# Changes to a minibinder against a Mesorhizobium soli MxaD family protein

Target, the MxaD family protein: MLNIIDEFTRACLPGFVLDTRLEPGARVVTFFNGVTAREIIVTLDEERRRLVWGAESPFLKHYNGSAQVFERGGLTCVVWTADFLPDEAAATVGPLMEAGAKAMKVALNRLVEKA

Starting binder: MVKVKARRYGPDGELVAEWDDETDEFKPVSDAPPASTITYEFELPRDASDVDEDEIFEVVLELL

In silico complex, binder last:
């Protein structure tokens, strides 16, 4: 009942990506802050619930993202990691990941509430 | 509620920031160089053990 308000908050997050353009084997996304990145899937493993992707952008020498769902200590966890170069790219990667993490927390809390 | 833990690491593996779930912000651990690794952990509460892990992965795929 009180969780109806979360739908309005979540609706504000869809403006995170401004544009997506498809390329062979990749997608090029433009984020709300004007950053563009070309993303490719490295691994999509439904049995292990693991996703690995690369991203290319003028500010990145290297980028690897991974996310996995697993169990730790009887609890279900999602772990999302980004490794990248140069380390100065954290000024751009960090805020993008923070926005994504806030969206993830909201979405996961919604699943927990419905269960 | 889902608990969030997050850390930022420098290029030599040094911890440079740690997430404060109460304020939803990173707190610097020291005078930190820029990070080269950022990790977020989302831990579902114990009373959510009935949530289907495949459904959780679908959320991951939709957001990332």
């Amino acid at each position: 009942m009180l969780n109806i308000i979360d739908e309005f908050t979540r609706a504000c997050l869809p403006g995170f990506v401004l544009d997506t353009r498809l390329e062979p084997g990749a997608r090029v996304v433009t984020f709300f802050n004007g950053v563009t990145a070309r993303e490719i899937i490295v691994t999509l493993d439904e049995e292990r619930r693991r996703l690995v992707w690369g991203a290319e952008s003028p500010f990145l020498k290297h980028y690897n993202g991974s996310a996995q769902v697993f169990e730790r200590g009887g609890l279900t966890c999602v772990v999302w990691t980004a490794d990248f170069l140069p380390d100065e790219a954290a000024a751009t990667v960090g805020p993008l990941m923070e926005a994504g993490a806030k969206a993830m927390k909201v979405a996961l809390n919604r699943l927990v509430e419905k269960a | 509620m889902v608990k969030v833990k997050a850390r930022r690491y420098g290029p030599d593996g040094e911890l440079v920031a740690e997430w404060d779930d109460e304020t939803d912000e990173f707190k610097p651990v020291s005078d930190a160089p820029p990070a080269s690794t950022i990790t977020y952990e989302f831990e579902l509460p114990r009373d959510a053990s009935d949530v289907d892990e495949d459904e959780i992965f679908e959320v991951v795929l939709e957001l990332l």

All structures and outcomes were computed predictions, with no experimental confirmation.

## p.Tyr40Met

The binder was altered by p.Tyr40Met, and its predicted grip on the target loosened. Tyr40, on the binder's fourth strand, paired with the backbone of target Trp80 and lay against Met97 and Ala101. Methionine kept these contacts, although binder Thr39 lost its own. A flexible chain may have suited the site less than a ring. The starting binder remained the working design.

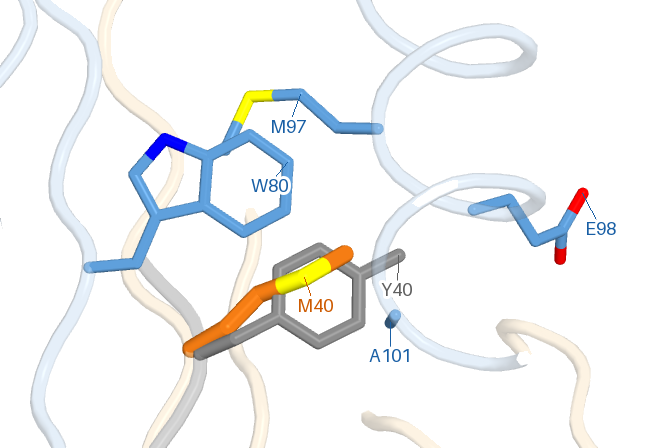
The p.Tyr40Met change (old side chain gray, new orange) beside target Trp80, Met97 and Ala101 (blue). Here and below, any dashes link polar atoms that lie close in one sampled model; the text counts only contacts that most of the models share.

## p.Leu44Arg + p.Arg46Asn + p.Glu53Asn

After p.Leu44Arg + p.Arg46Asn + p.Glu53Asn, predicted affinity was about the same. In the binder's loop, Arg44 kept its backbone bond to target Thr76, and Asn46 added one to Gly74. On the binder's helix, Asn53 traded a salt bridge with target Arg49 for hydrogen bonds to Glu71 and Thr76, possibly an even exchange. The changes were dropped.

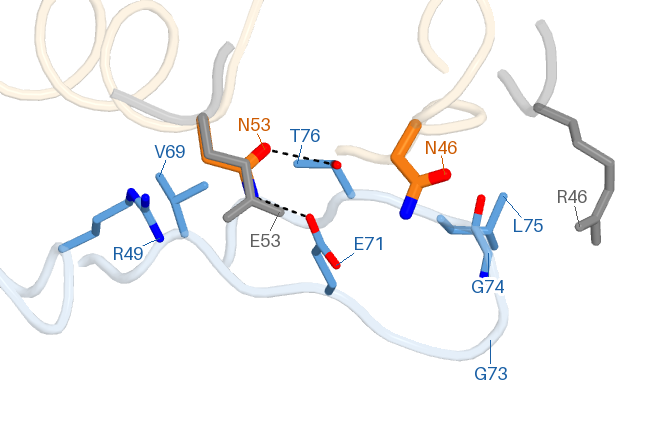
The p.Glu53Asn and p.Arg46Asn changes with target Arg49, Glu71, Gly74 and Thr76.

## p.Arg8Tyr + p.Ser36Tyr + p.Tyr40Leu

For the p.Arg8Tyr + p.Ser36Tyr + p.Tyr40Leu mutant, predicted binding persisted essentially unchanged. Binder position 8 lost a marginal contact with target Gly94, Tyr36 reached target Leu85 and Asp87, and Leu40 retained the tyrosine's partners. Gains may have masked losses, and none was kept.

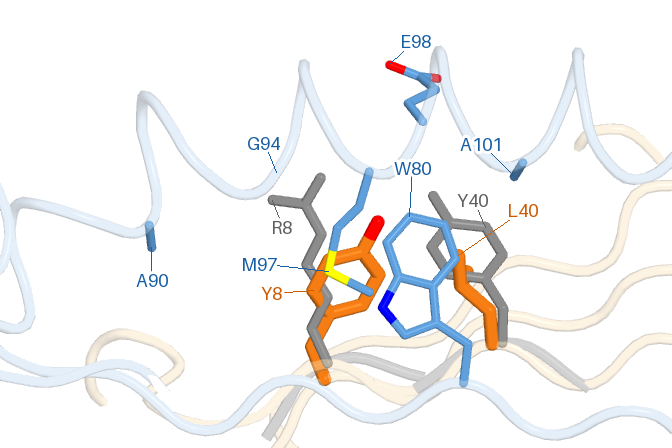
The p.Tyr40Leu and p.Arg8Tyr changes with target Trp80, Gly94 and Met97.

## p.Glu53Pro + p.Glu58Arg

When introduced, p.Glu53Pro + p.Glu58Arg had little effect on predicted binding. Binder Pro53 still touched target Arg49 but lost the salt bridge, which again seemed dispensable. Helix position 58 made no lasting contact with either charge. The working design stood.

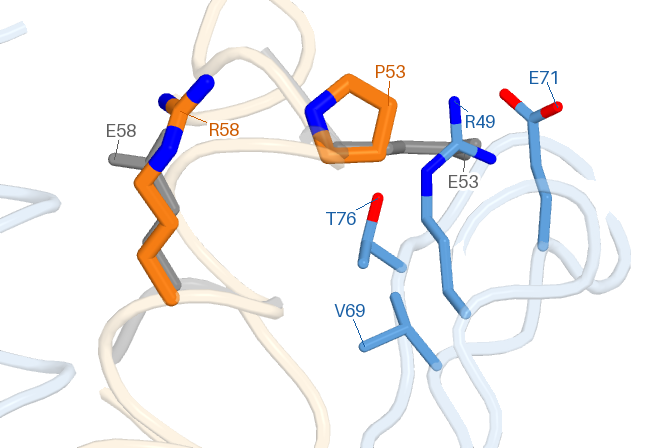
The p.Glu53Pro and p.Glu58Arg changes with target Arg49 and Val69.

## p.Asp24Val + p.Asp54Asn

The binder was altered by p.Asp24Val + p.Asp54Asn, leaving its modelled grip much as it was. On its third strand, Val24 gave up a salt bridge to target Lys105 and rested against Lys102. On its helix, Asn54 replaced a salt bridge to target Arg49 with a hydrogen bond. Neither charge appeared essential, and the pair was set aside.

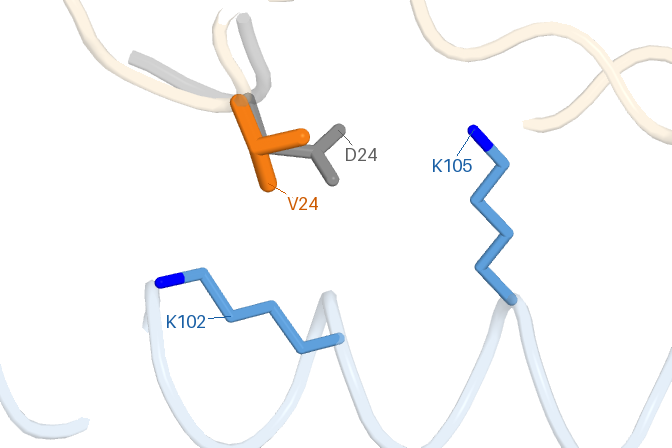
The p.Asp24Val change with target Lys102 and Lys105.

## p.Arg46Lys + p.Ile56Val

After p.Arg46Lys + p.Ile56Val, computed affinity was similar. Binder Lys46 lay against target Leu75, as arginine had. The smaller Val56, on the binder's helix, kept target Val69 but no longer reached Thr76. These conservative changes were not retained.

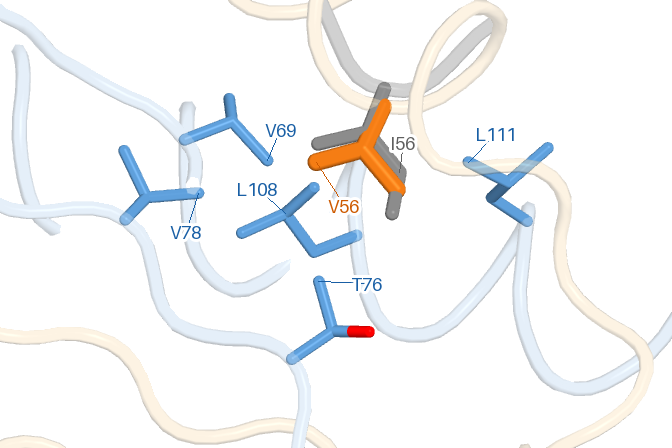
The p.Ile56Val change with target Val69 and Thr76.

## p.Asp24Glu

For the p.Asp24Glu mutant, predicted binding improved. Both binder residues formed a salt bridge with target Lys105, so the contacts did not explain the gain. Glutamate's extra methylene may have eased the geometry, although the bridge had earlier seemed expendable. This mutant became the working design.

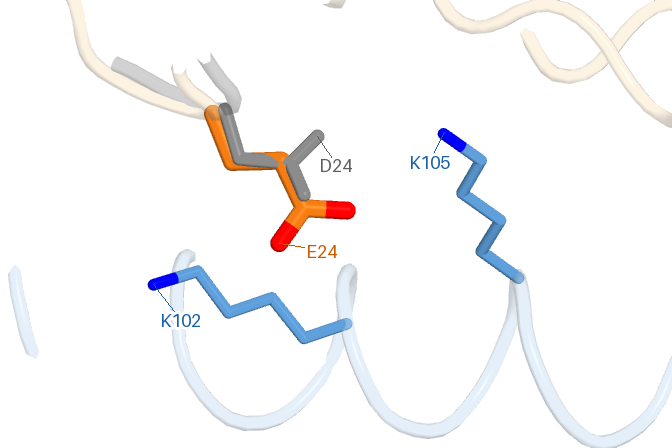
The p.Asp24Glu change with target Lys102 and Lys105.

## p.Glu43Tyr + p.Ala48Val + p.Glu53Tyr

Introducing p.Glu43Tyr + p.Ala48Val + p.Glu53Tyr made little difference to predicted binding. Binder Tyr43 kept target Cys77 but lost Leu75, and Val48, like alanine, touched target Val112. Binder Tyr53 exchanged the bridge to target Arg49 for a hydrogen bond to Glu71. The added bulk brought no net benefit and was not kept.

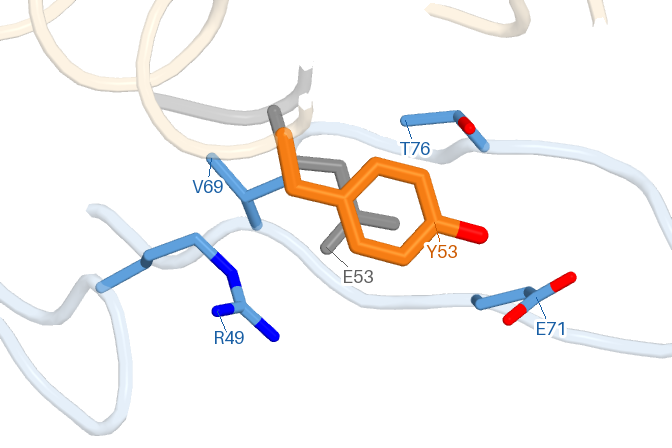
The p.Glu53Tyr change with target Arg49, Glu71 and Thr76.

## p.Thr37Arg

The binder was altered by p.Thr37Arg, and its predicted grip held roughly steady. On its fourth strand, a hydrogen bond to target Asp83 became a salt bridge, with added contact to Thr81. The cost of desolvating the charges may have offset their attraction. Threonine stayed.

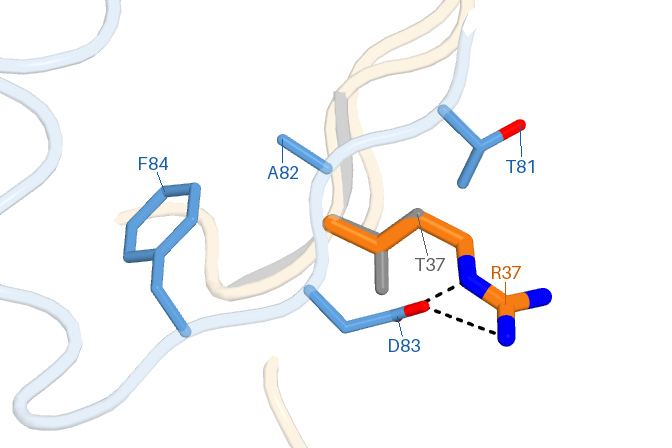
The p.Thr37Arg change with target Thr81 and Asp83.

## p.Tyr40Leu

After p.Tyr40Leu alone, predicted affinity was much lower, and the change was rejected. Binder Leu40 still met target Trp80, Met97 and Ala101, while neighboring Thr39 lost its contacts with target Trp80 and Thr81. As with methionine, losing the ring may have worsened the fit. The earlier mutant containing Leu40 had fared better, perhaps through its accompanying changes.

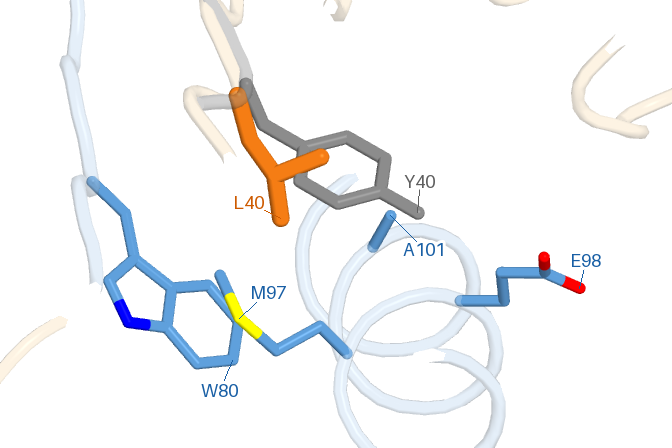
The p.Tyr40Leu change with target Trp80, Met97 and Ala101.

## p.Ile38Met + p.Leu63Met

For p.Ile38Met + p.Leu63Met, binding was predicted to persist at about the same level. Binder Met38 kept target Phe84 and Met97 and added Ala90 and Gly94. Met63, near the end of the binder's helix, extended from target Met104 to Phe8, Ala103 and Ala107. Wider nonpolar contact brought no evident gain, and neither change was kept.

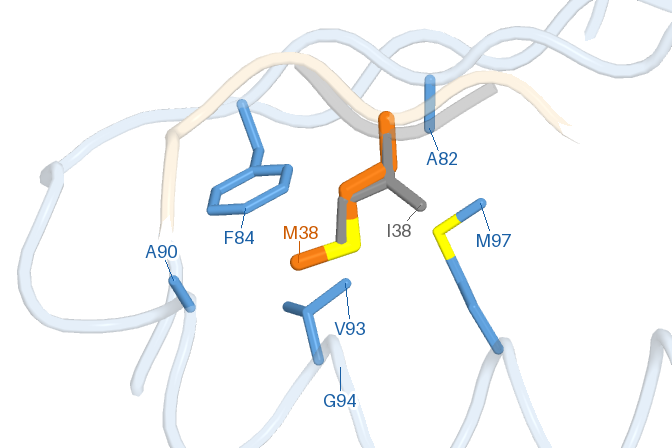
The p.Ile38Met change with target Phe84, Ala90, Gly94 and Met97.

## p.Phe26Trp + p.Pro33Asn + p.Ser36Thr

When introduced, p.Phe26Trp + p.Pro33Asn + p.Ser36Thr improved predicted binding. Binder Thr36 kept the backbone bond to target Phe84 and added contact with Asp87; its branched side chain may also have favored the strand conformation. Binder Trp26 only grazed target Glu98, position 33 remained without steady contact, and Glu24 lost its bridge to target Lys105. No change could be credited alone, and all entered the working design.

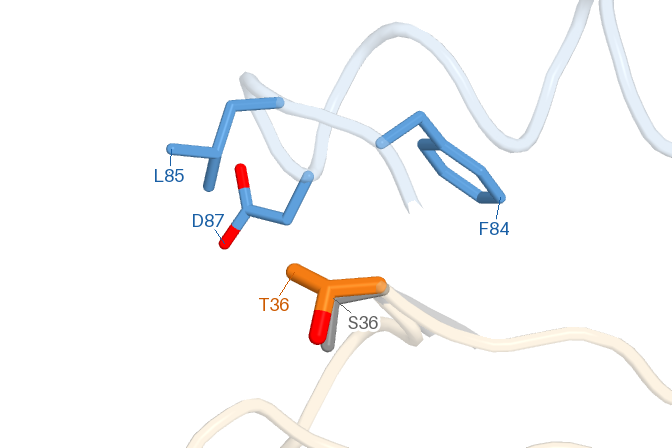
The p.Ser36Thr change with target Phe84, Leu85 and Asp87.

## p.Met1Gln + p.Thr37Leu

The binder was altered by p.Met1Gln + p.Thr37Leu, with its computed grip staying much the same. Its terminal Gln1 only brushed target Asn109, where methionine had rested, and Leu37 could not hydrogen-bond to target Asp83. Both interactions seemed minor, and the working design stood.

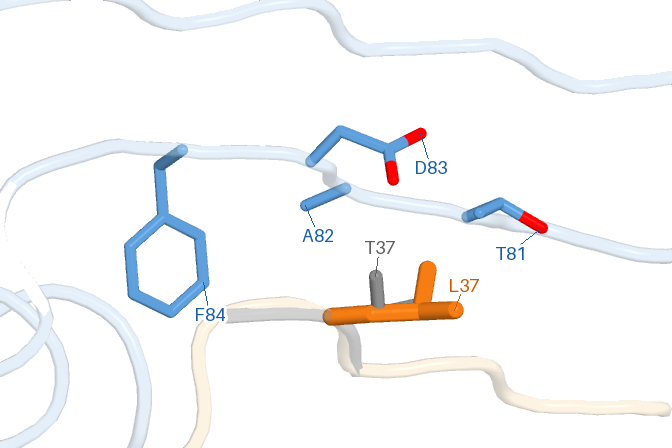
The p.Thr37Leu change with target Thr81 and Asp83.

## p.Glu43Ser + p.Glu62Gln

After p.Glu43Ser + p.Glu62Gln, predicted affinity hardly moved. The short binder Ser43 lost most side-chain contact with target Leu75 and Cys77. Helix position 62 merely skimmed the target around Ile4, whether charged or neutral. Both side chains appeared peripheral, and the changes were dropped.

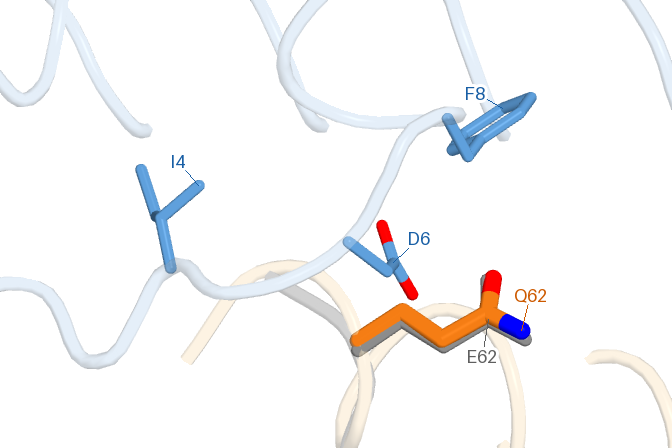
The p.Glu62Gln change with target Ile4, Asp6 and Phe8.

## p.Pro34Arg + p.Thr39Ile

For the p.Pro34Arg + p.Thr39Ile mutant, predicted binding improved. In the binder's loop, proline had simply touched target Asp87, whereas Arg34 formed salt bridges with Asp87 and Glu88. Nearby, binder Ala35 gained a backbone bond to target Asp87, and Asn33 reached target Ala91. Binder Ile39 surrendered threonine's hydrogen bonds but stayed against target Thr81. Charge complementarity and isoleucine's strand preference could each have helped, and both changes were carried forward.

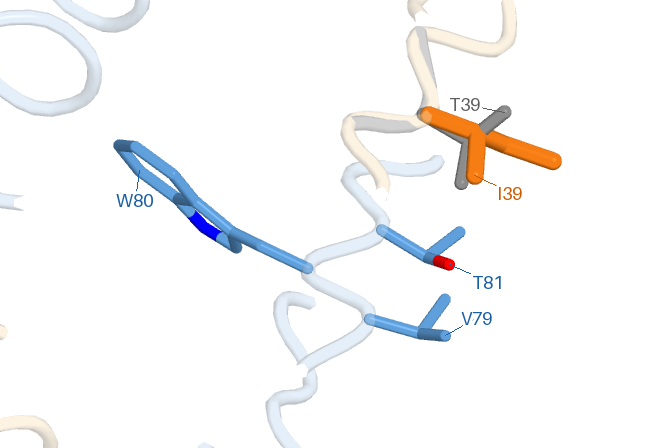
The p.Thr39Ile change with target Val79, Trp80 and Thr81.

## p.Arg8His + p.Tyr40Phe + p.Phe57Gln

Introducing p.Arg8His + p.Tyr40Phe + p.Phe57Gln impaired predicted binding. Binder position 8 lost only faint contacts, and Phe40 preserved those of tyrosine. On the binder's helix, Phe57 had covered target Arg49, Arg50, Leu51 and Val69, but Gln57 reached only Arg49. That loss of nonpolar cover was a plausible cause, though it was not isolated. The mutant was rejected.

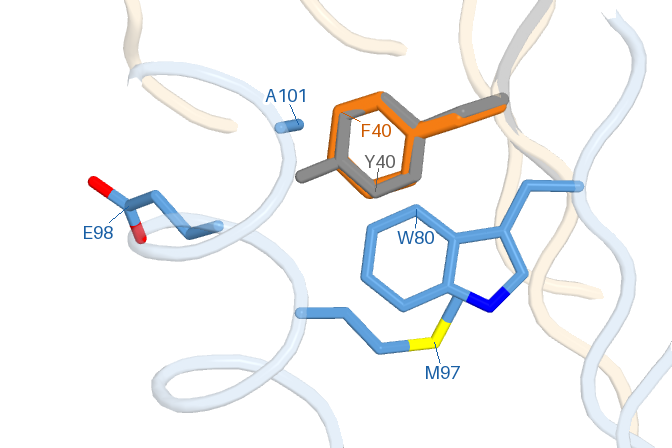
The p.Tyr40Phe change with target Trp80, Met97 and Ala101.

## p.Ile38Trp + p.Pro45Leu + p.Phe57Lys

The binder was altered by p.Ile38Trp + p.Pro45Leu + p.Phe57Lys, and its predicted grip loosened greatly. Binder Lys57 abandoned the phenylalanine's patch for a salt bridge with target Glu46, and Leu45 lost proline's contact with target Val112. Binder Trp38 kept target Phe84 and Met97 but may have crowded the site. Removing Phe57 again accompanied a decline, though any of the changes could have contributed. None was kept.

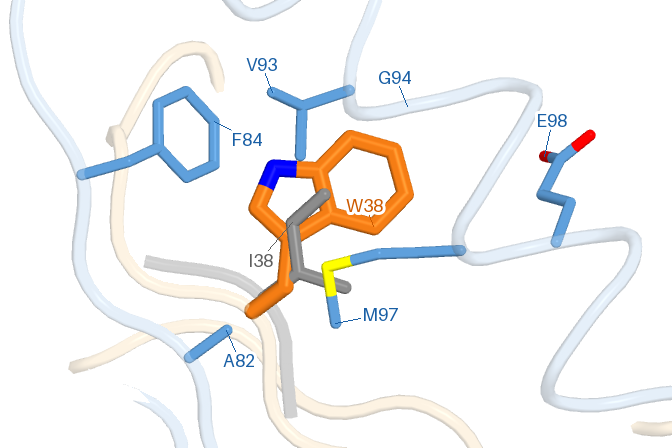
The p.Ile38Trp change with target Phe84, Gly94 and Met97.

## p.Glu41Asp + p.Glu43Lys + p.Leu64His

After p.Glu41Asp + p.Glu43Lys + p.Leu64His, predicted affinity was far lower. The mutant could not be placed reliably on the target, so its contacts were unknown. Previously, binder Glu41 had bridged to target Arg72, Glu43 had touched target Leu75, and the terminal Leu64 had nestled against target Trp53, Trp80 and Met104. A shorter acid, a positive charge near target Arg72 or a polar ring in that hydrophobic site could each have been costly. The working design stood.

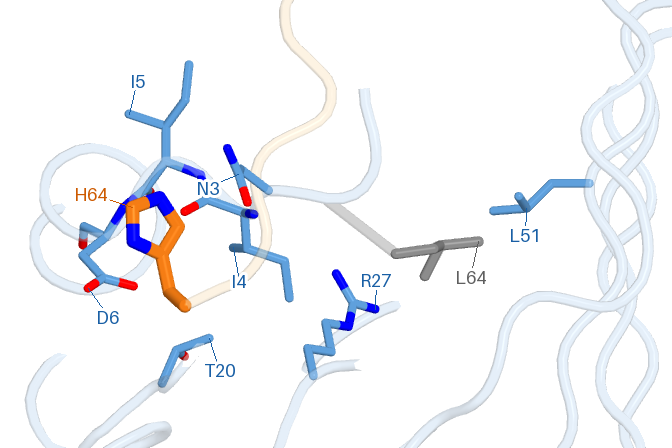
The p.Leu64His change, with the mutant laid onto the earlier pose, and target Ile4, Arg27 and Leu51.

## The final design and the target's preferences

The best design carried p.Asp24Glu + p.Phe26Trp + p.Pro33Asn + p.Pro34Arg + p.Ser36Thr + p.Thr39Ile. Its interface was modelled confidently, and its predicted binding was far better than at the start.

Final binder: MVKVKARRYGPDGELVAEWDDETEEWKPVSDANRATTIIYEFELPRDASDVDEDEIFEVVLELL

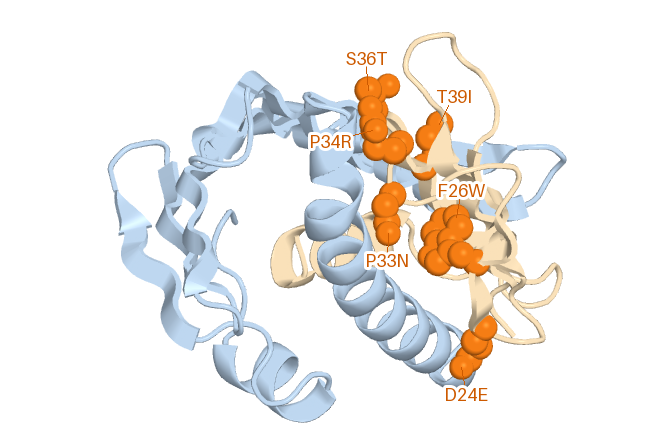
The final complex, with the target pale blue, the binder pale orange and changed side chains as orange spheres.

The predictions favored a binder strand paired, through the backbone of positions 36 to 44, with the target strand from Phe84 to Thr76. Along it, they favored Tyr40 against target Trp80, Met97 and Ala101, flanked by a medium-sized nonpolar residue at 38 and the untested Phe42. The binder's helix and terminus supplied further hydrophobic contact, notably Phe57 at target Leu51 and Val69, and Leu64 at target Trp53 and Trp80.

At the edges, the predictions favored glutamate at binder position 24 and, as parts of combined changes, Arg34 facing target Asp87 and Glu88, and branched Thr36 and Ile39. Binder positions 37, 46 and 53 tolerated varied side chains. The predictions argued against methionine or leucine at 40 and, less certainly because other changes came along, against polar residues at 57 or 64, tryptophan at 38, leucine at 45, and disturbing the acidic pair at 41 and 43 near target Arg72.